# Reading a nanobody interface, one replacement at a time

The target is a bacterial 1-acyl-sn-glycerol-3-phosphate acyltransferase, an enzyme that makes the membrane lipid precursor phosphatidic acid. The binder is a nanobody, and residues in both chains are numbered sequentially along the sequences shown.

Target sequence: MTLTSHIIVLLAKMFSGFTVRWVDCQPDTCQRIYFANHTSHLDAVVLWSALPHEIRSLTRPVAAKDYWTGSWFKEHIARSFNALLIDRKEIKVHKSPIDIMIRQMGDLYSLIVFPEGSRSAGEEMSDFKSGLYYLGKKRPDLELVPVYIENLNRILPRGEVLPVPLLSCITIGAPIFLETGEPKADFLRRARQAVLQLKEV

Starting nanobody: QVQLVESGGGLVQAGGSLRLSCAASGSISFIYIMGWYRQAPGKQRELVAAIYSDGDIEYADSVKGRFTLSRDNAKNTVYLQMNSLKPEDTAVYYCNVDSDDEYWGQGTQVTVSS

Here is the predicted structure of the unmutated complex.
């Protein structure tokens, strides 16, 4: 892990604040696809930083290219956490983000993905887009690990302002798999529910 | 918006051949899979053949060896060559494209007479 990567993890812990829970799932360096709800531009960095060092070094967050290539700082940060940047501007029947993700995973890397496709605008998690299903279909051997990210914006109900940087609570749950013959819509609902169930744990 | 233009259906005698085409156009940023489903009266819609973006092709067991799916990447078009047609192949055939959202054609009738 580079010096820049260590500094980024340290800064994320100092300024963002987060707690991490593993529920019915153990940390493991085996290839996995971590899939999470998405409410903040920093969700990828926060989740990646929350992983133990050995797992983090083998894990690539999937992120939008246009957001992370806008400045020197953003490009340096994206390189430092080994982000897999996806450009979605070109229409081709023979190319997809899934092809890029599968190739870049190889036999070594895990991914962090956000199957809502965009940041949720409301409190309710959006329906999952098709990408997670096609990842599971192309790599049926991989554990698909649900993650719930809660951004804690309101901490004090008594009207006092707590000047602490605790902004996120991360819950990592039991792996799921795409079942043989499972319809896409059924799988995506099951995956979405697997993330939602972690909100209450 | 995505538009799917289907063509090639019709009436044919058993043992005959038809070629369906489906061209995708509009504001698709990418395609995961493109292909054909069919629905006979009183039955559920079933996969016939589909091609993934990487070129892998999936066929229903009932059509393997008789139907051939191909793709013209420059035209964003898939073709279904249907040979040795049987009366049980009679159905409405729907073009399907899956990207972030799923899109369906209006369907084309294929009728195979004995």
């Amino acid at each position: 892990m580079t010096l820049t990567s260590h500094i980024i993890v340290l800064l994320a812990k100092m300024f963002s604040g987060f707690t991490v829970r593993w529920v019915d799932c153990q940390p493991d360096t085996c290839q996995r696809i971590y899939f999470a709800n998405h409410t903040s531009h920093l969700d990828a960095v926060v989740l990646w930083s929350a992983l133990p060092h050995e797992i983090r070094s083998l894990t690539r967050p999937v992120a939008a290219k246009d957001y992370w290539t806008g400045s020197w700082f953003k490009e340096h940060i994206a390189r430092s956490f080994n982000a897999l940047l996806i450009d979605r501007k070109e229409i081709k029947v023979h190319k997809s983000p899934i092809d890029i993700m599968i190739r870049q995973m190889g036999d070594l890397y895990s991914l962090i993905v956000f199957p809502e496709g965009s940041r949720s605008a409301g409190e309710e998690m959006s329906d999952f887009k098709s990408g997670l299903y096609y990842l599971g279909k192309k790599r049926p051997d991989l554990e698909l690990v649900p993650v719930y990210i809660e951004n804690l914006n309101r901490i004090l109900p008594r009207g006092e302002v707590l000047p602490v940087p605790l902004l996120s609570c991360i819950t990592i749950g039991a792996p799921i798999f795409l079942e043989t013959g499972e319809p896409k819509a059924d799988f995506l609902r099951r995956a979405r529910q697997a993330v939602l169930q972690l909100k209450e744990v | 918006q995505v538009q799917l233009v289907e063509s090639g259906g019709g009436l044919v005698q058993a043992g005959g051949s038809l070629r369906l085409s489906c061209a995708a156009s509009g504001s698709i940023s990418f395609i995961y899979i493109m292909g054909w489903y069919r629905q006979a009266p009183g039955k559920q819609r079933e996969l016939v053949a589909a091609i993934y973006s990487d070129g892998d092709i999936e066929y229903a067991d009932s059509v393997k060896g008789r139907f051939t799916l191909s793709r013209d990447n420059a035209k964003n078009t898939v073709y279904l060559q249907m040979n040795s047609l049987k009366p049980e192949d009679t159905a409405v055939y729907y073009c399907n494209v899956d990207s972030d959202d799923e899109y369906w054609g209006q369907g084309t009738q294929v009728t195979v007479s004995s």

Everything here is computed, not measured: the structures are models, and each change in binding reflects how favorably a structure prediction model rates that variant's interface.

The site on the target combines helical residues (P97, I98, D99, S130, G131, Y134, K137, K138, K184) with loop residues (I91 to H94, S96, K129). It has a greasy side, an aromatic Y134 near the middle, and many lysines. In the starting model, CDR1 of the binder covers the greasy side with F30, I31 and Y32. CDR2 crosses the middle, where S53 hydrogen-bonds to S96 and D99 while D54, D56 and E58 pair with K138 and K137. CDR3 brings more acids: D98 to K184, D100 to R88 and D101 to K129.

Each round tests replacements on the best design so far, called the parent. Try to guess each result from the heading before reading on.

## 1. S53V and D100L

Together, the CDR2 replacement S53V and the CDR3 replacement D100L are predicted to diminish binding severely, so the parent stays as it is. In the parent, the binder's S53 hydrogen-bonds to the target's S96 and D99, and D100 forms a salt bridge with R88 while resting on K129. The model cannot place the variant reliably, so its new contacts are unknown. A likely reason is lost polarity: valine and leucine side chains can neither hydrogen-bond nor carry charge.

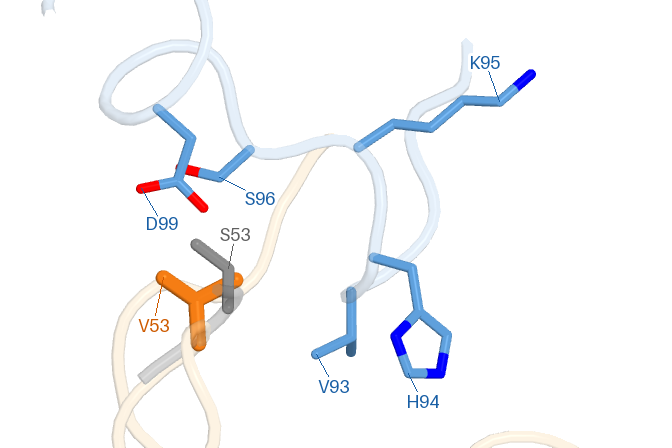
S53V in CDR2, with the old side chain in gray, the new one in orange and the target's V93, H94, K95, S96 and D99 in blue. Each close-up shows one of several predicted models, with close polar atoms joined by dashes; the discussion ignores those that don't recur across predictions.

## 2. F30H and S53R

F30H in CDR1 and S53R in CDR2 are expected to hurt badly as a pair, and the parent is kept. F30 lies against the target's R88, S96 and P97, while S53 is the small hydrogen-bonding residue from the previous round. Again no dependable pose emerges. Arginine is much larger than serine and may not fit where S53 sits so close to the target, though the pair does not show which replacement does the harm.

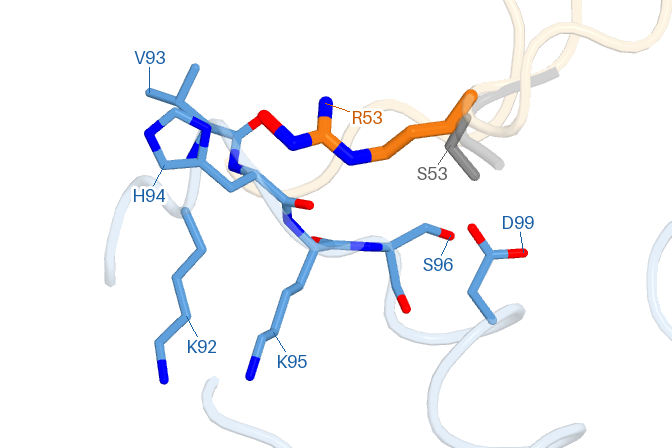
S53R in CDR2, near the target's K92, V93, H94, K95, S96 and D99.

## 3. S27T and E58Y

The pair S27T, in CDR1, and E58Y, in CDR2, is predicted to be strongly damaging; the parent remains. S27 makes no steady contact with the target, whereas E58 forms a salt bridge with K137. Tyrosine has no negative charge with which to keep that bridge, which probably matters, but the variant's pose is too uncertain to check.

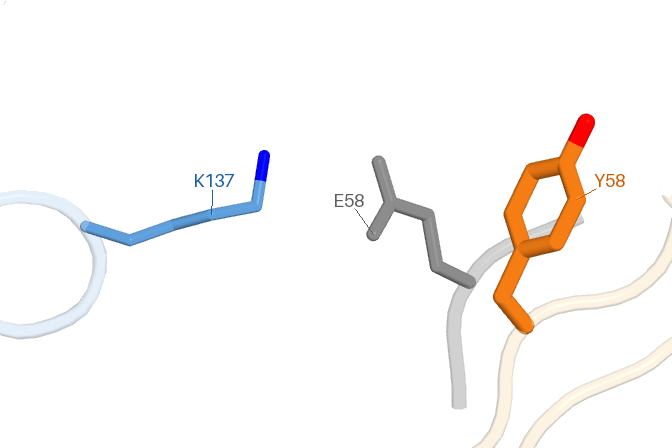
E58Y in CDR2, beside the target's K137.

## 4. S53D and D101N

S53D in CDR2 and D101N in CDR3 bring another large predicted loss, and the parent carries on unchanged. D101 pairs with the target's K129, and asparagine, being neutral, cannot hold a salt bridge. At position 53, the new aspartate would put a negative charge near the target's D99, a plausible source of repulsion. The contacts of the variant itself cannot be read with confidence.

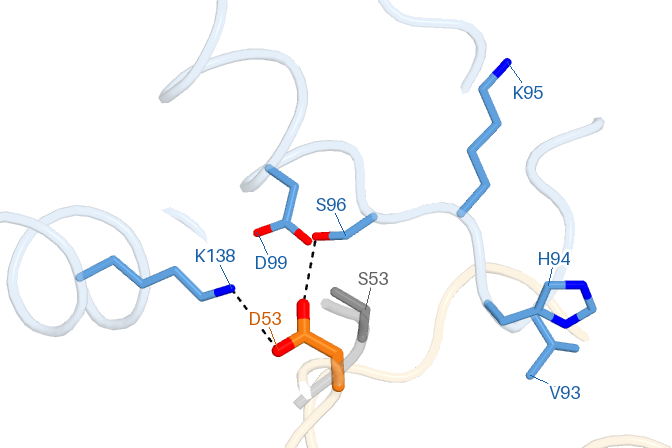
S53D in CDR2, with the target's V93, H94, K95, S96, D99 and K138.

## 5. D54S and D100S

Swapping two acids for serine, D54S in CDR2 and D100S in CDR3, is predicted to diminish binding, though less drastically than the earlier pairs. The parent stands. D54 has a mixed role: it bridges to K138 but also sits near the like-charged D99. D100 pairs with R88. Serine removes both negative charges, so the loss of two salt bridges may outweigh any relief near D99. The model gives no reliable pose to confirm this.

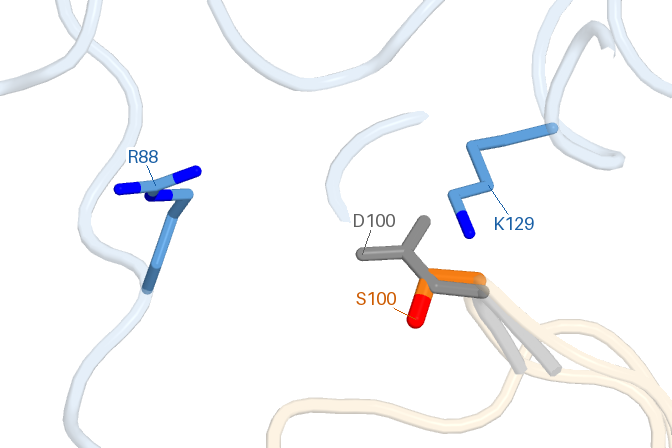
D100S in CDR3, near the target's R88 and K129.

## 6. D54W and E102D

D54W in CDR2, combined with E102D in CDR3, is predicted to boost binding, and this variant becomes the new parent. W54 gives up the salt bridge with K138 but now lies against I98, Y134 and K138, and the negative charge beside D99 is gone. In CDR3, E102 only grazed K184, while D102 forms a salt bridge with it. Nearby, Y52 moves its packing from K138 to K137, and S53 keeps its hydrogen bonds but loses its packing on H94 and K95. The broad aromatic surface of tryptophan probably suits this patch, but the two replacements arrive together and the gain cannot be divided between them.

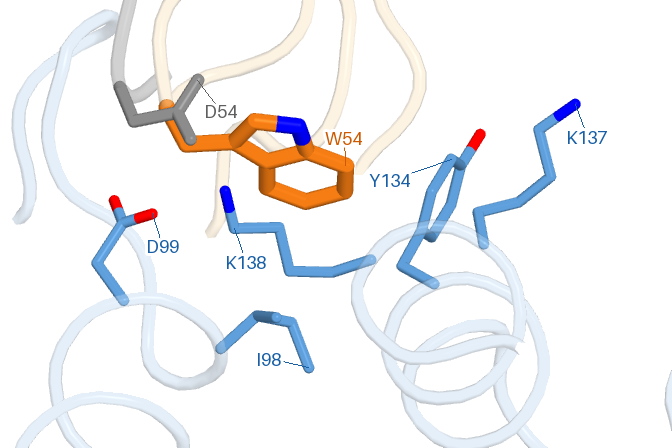
D54W in CDR2, with the target's I98, D99, Y134, K137 and K138.

## 7. I28F and D98N

On the new parent, I28F in CDR1 and D98N in CDR3 are expected to hurt a great deal, so neither is kept. I28 makes only slight contact with I91. D98 does more, hydrogen-bonding to Y134 and forming a salt bridge with K184. Asparagine is close to aspartate in size but has no charge, so that bridge cannot survive; this may explain part of the loss. The variant has no trustworthy pose.

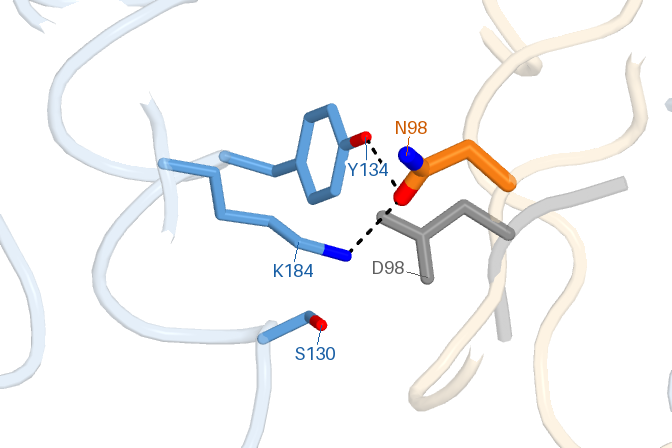
D98N in CDR3, near the target's S130, Y134 and K184.

## 8. F30H and S53Y

F30H returns, this time with S53Y, and the combination is predicted to be severely damaging. The parent is retained. Here the model does offer contacts. H30 keeps P97 but loses R88 and I91, as might be expected when a smaller, more polar ring replaces phenylalanine. Y53 touches more of the target than serine did, reaching H94, K95, S96 and D99, yet it hydrogen-bonds only to D99. Meanwhile W54 loses I98 and Y32 loses G131. A gained salt bridge from D101 to K129 does not rescue the design: more contact at one position is no guarantee of a better interface.

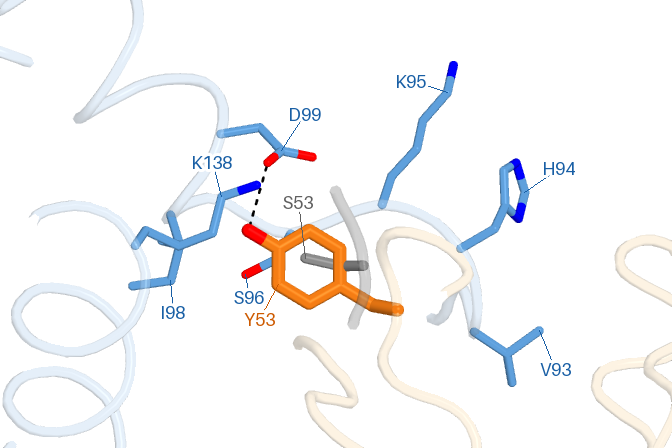
S53Y in CDR2, with the target's V93, H94, K95, S96, I98, D99 and K138.

## 9. D98W and D102E

Two CDR3 replacements, D98W and D102E, are together predicted to cause a steep drop, and the parent is unchanged. Both parent aspartates form salt bridges with K184. Tryptophan is large and uncharged, so it ends the one from position 98. Glutamate keeps the charge at 102 but on a longer side chain. With no confident pose, whether it still reaches K184 is unknown.

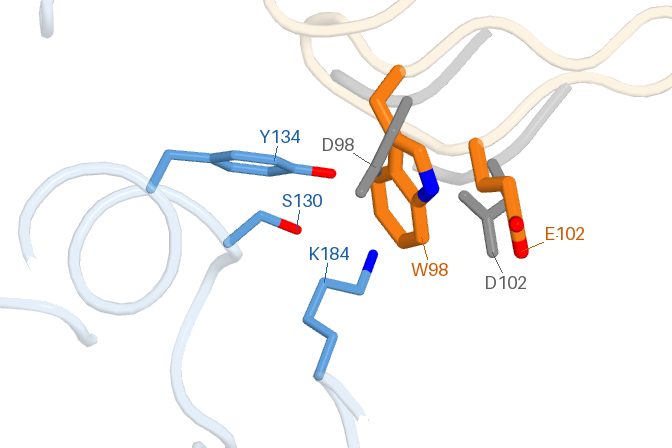
D98W and D102E in CDR3, laid onto the earlier design's pose, near the target's S130, Y134 and K184.

## 10. Y52W and S53N

The neighboring CDR2 replacements Y52W and S53N are predicted to be highly unfavorable, leaving the parent in place. Y52 packs on Y134 and K137, and S53 holds its hydrogen bonds to S96 and D99. Both substitutions are fairly conservative, one aromatic for another and one polar residue for another, but both add bulk. Crowding is a possible cause, although the unresolved pose leaves it untested.

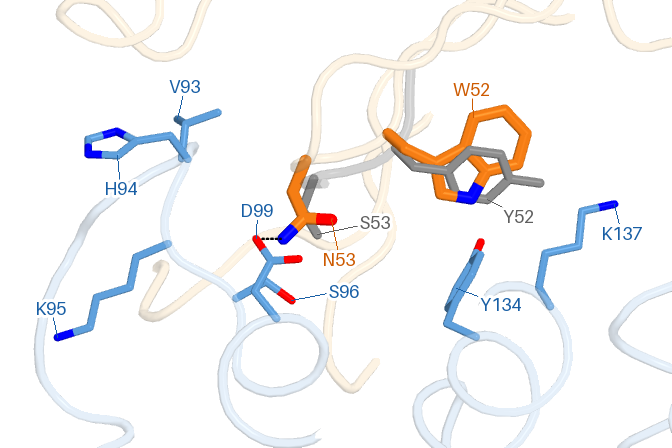
Y52W and S53N in CDR2, with the target's V93, H94, K95, S96, D99, Y134 and K137.

## 11. S29P and W54D

S29P in CDR1 and W54D in CDR2 are predicted to weaken binding greatly, and the parent keeps its place. W54D restores the starting residue: the salt bridge with K138 returns, as does the like charge near D99, while the packing on I98 and Y134 disappears. S53 regains contact with H94 and K95. Position 29 touches the target only lightly before and after. The lost aromatic surface may be costly, but proline could also contribute by restricting the loop.

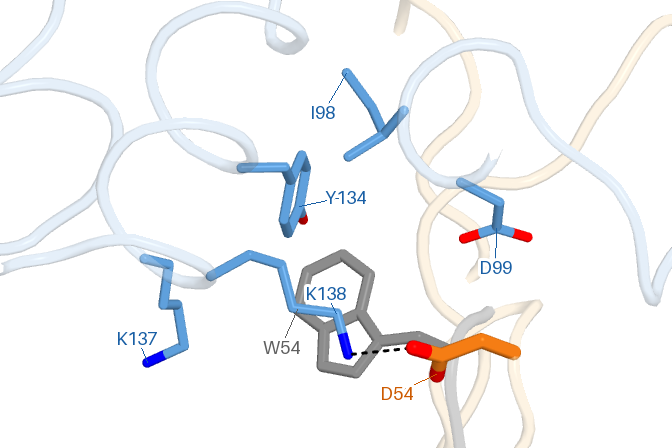
W54D in CDR2, near the target's I98, D99, Y134, K137 and K138.

## 12. Y32N and S99A

Y32N in CDR1 and S99A in CDR3 are expected to do major harm, so the parent does not change. Y32 packs on I98, S130, G131 and Y134; N32 keeps only Y134 and adds a hydrogen bond to S96. This fits the loss of a large aromatic surface. S99 bonds to S130 through its backbone, which alanine also has, so the missing bond more likely reflects the shift in the whole pose than the lost side chain. I31 also leaves V93, and S53 loses its bond to S96.

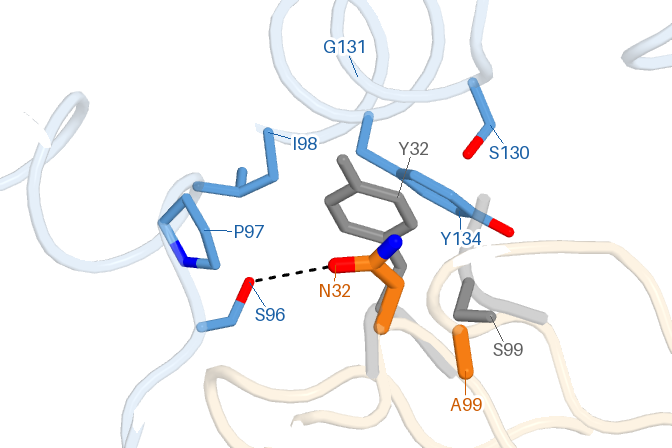
Y32N in CDR1 and S99A in CDR3, with the target's S96, P97, I98, S130, G131 and Y134.

## 13. F30R and I31T

In CDR1, F30R with I31T is predicted to reduce binding sharply; the parent survives. R30 still packs on I91 and P97 but places its positive charge near the target's R88, where repulsion is likely. T31 still touches V93, with a smaller and more polar side chain than isoleucine. Similar contact lists can therefore hide quite different chemistry.

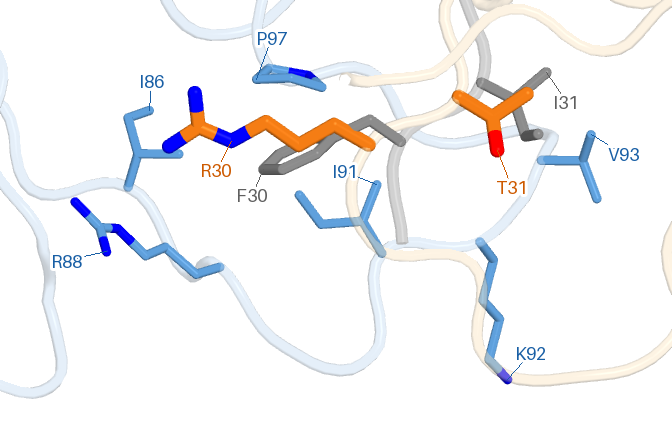
F30R and I31T in CDR1, near the target's I86, R88, I91, K92, V93 and P97.

## 14. F30Y and W54D

F30Y in CDR1 and a second test of W54D in CDR2 are together predicted to be damaging, though not to the extent of the previous round. The parent is kept. Y30 remains aromatic and packs on R88, S96 and P97, but it loses I91. D54 again trades packing on I98 and Y134 for a salt bridge with K138 beside the like-charged D99. The common thread with round 11 is the loss of tryptophan, which makes it a reasonable suspect.

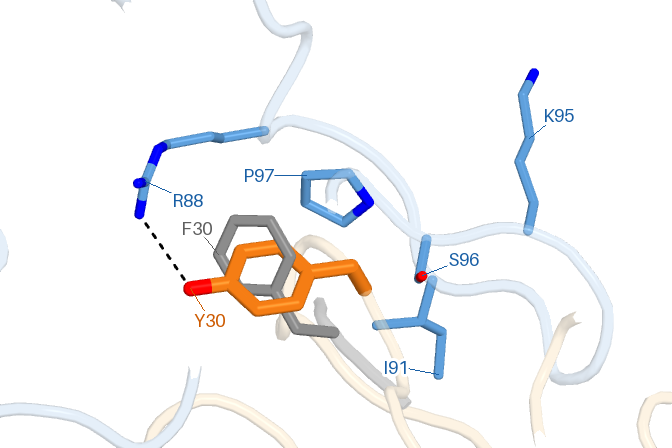
F30Y in CDR1, with the target's R88, I91, K95, S96 and P97.

## 15. S29D and D98G

S29D in CDR1 and D98G in CDR3 are jointly predicted to be advantageous, and the variant becomes the parent. G98 loses every steady contact, including the salt bridge with K184 and the hydrogen bond to Y134. D29 makes only light contact with I91, K92 and V93, although its negative charge may suit the nearby lysine. Elsewhere, F30 gains S96, the backbones of I31 and V93 hydrogen-bond, and N73 bonds to H94; Y32, R71 and N76 each lose a contact. These changes do not clearly explain the improvement.

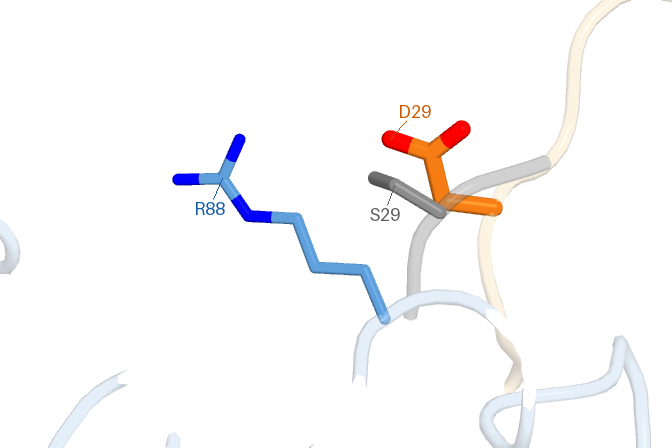
S29D in CDR1, beside the target's R88.

## 16. I33S and G98D

I33S in CDR1, with G98D restoring the aspartate in CDR3, is predicted to boost binding again, and both replacements are carried forward. S33 still packs on Y134 and now hydrogen-bonds to it, something isoleucine's side chain cannot do. D98 recovers its hydrogen bond to Y134 and its salt bridge with K184. F30 also gains V93, while hydrogen bonds made by Y52, N73 and the backbone of D100 are lost. Added polar and charged pairing is a sensible explanation, but the two contributions cannot be separated.

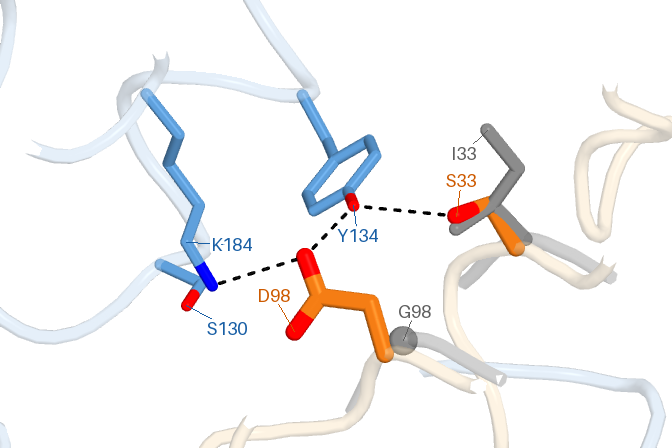
I33S in CDR1 and G98D in CDR3, near the target's S130, Y134 and K184.

## The final design

The last parent is the overall best, with a large predicted gain over the start. It differs by four replacements: S29D, I33S, D54W and E102D.

Final nanobody: QVQLVESGGGLVQAGGSLRLSCAASGSIDFIYSMGWYRQAPGKQRELVAAIYSWGDIEYADSVKGRFTLSRDNAKNTVYLQMNSLKPEDTAVYYCNVDSDDDYWGQGTQVTVSS

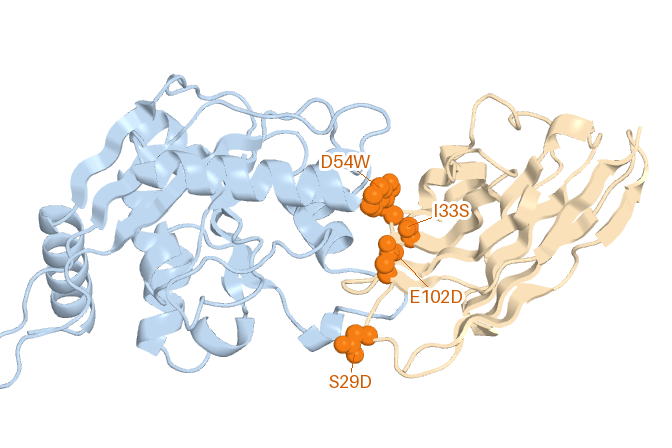
The whole final complex, with the target in pale blue, the binder in pale orange and the side chains that differ from the start as orange spheres.

## What this target wants from a binder

The predictions favor an aromatic, greasy CDR1. F30 lies against I91, V93, S96 and P97, and histidine, arginine and tyrosine all appear in losing pairs there. I31 and Y32 also seem worth keeping, though each was tested only once, alongside another replacement. At position 33, a small polar residue that can hydrogen-bond to Y134 looks promising.

In CDR2, position 53 favors serine, small and bonded to S96 and D99. Valine, arginine, aspartate, tyrosine and asparagine all fall in losing pairs. Position 54 favors tryptophan, spread over I98, Y134, K137 and K138; returning to aspartate accompanies a loss both times. Y52 is best left alone on present evidence, as are D56 and E58, which pair with K138 and K137.

In CDR3, the lysines call for acids. D98 and D102 both reach K184, and D100 and D101 are best left acidic. The case for D98 carries some doubt: asparagine and tryptophan appear in losing pairs, but glycine appears in a winning one before aspartate returns in another.

What to avoid is bulk at position 53, positive charge near R88, negative charge beside D99, and the loss of acids that face lysines. Because every round changes two residues, these remain predicted preferences, and single replacements would be the clearest way to test them.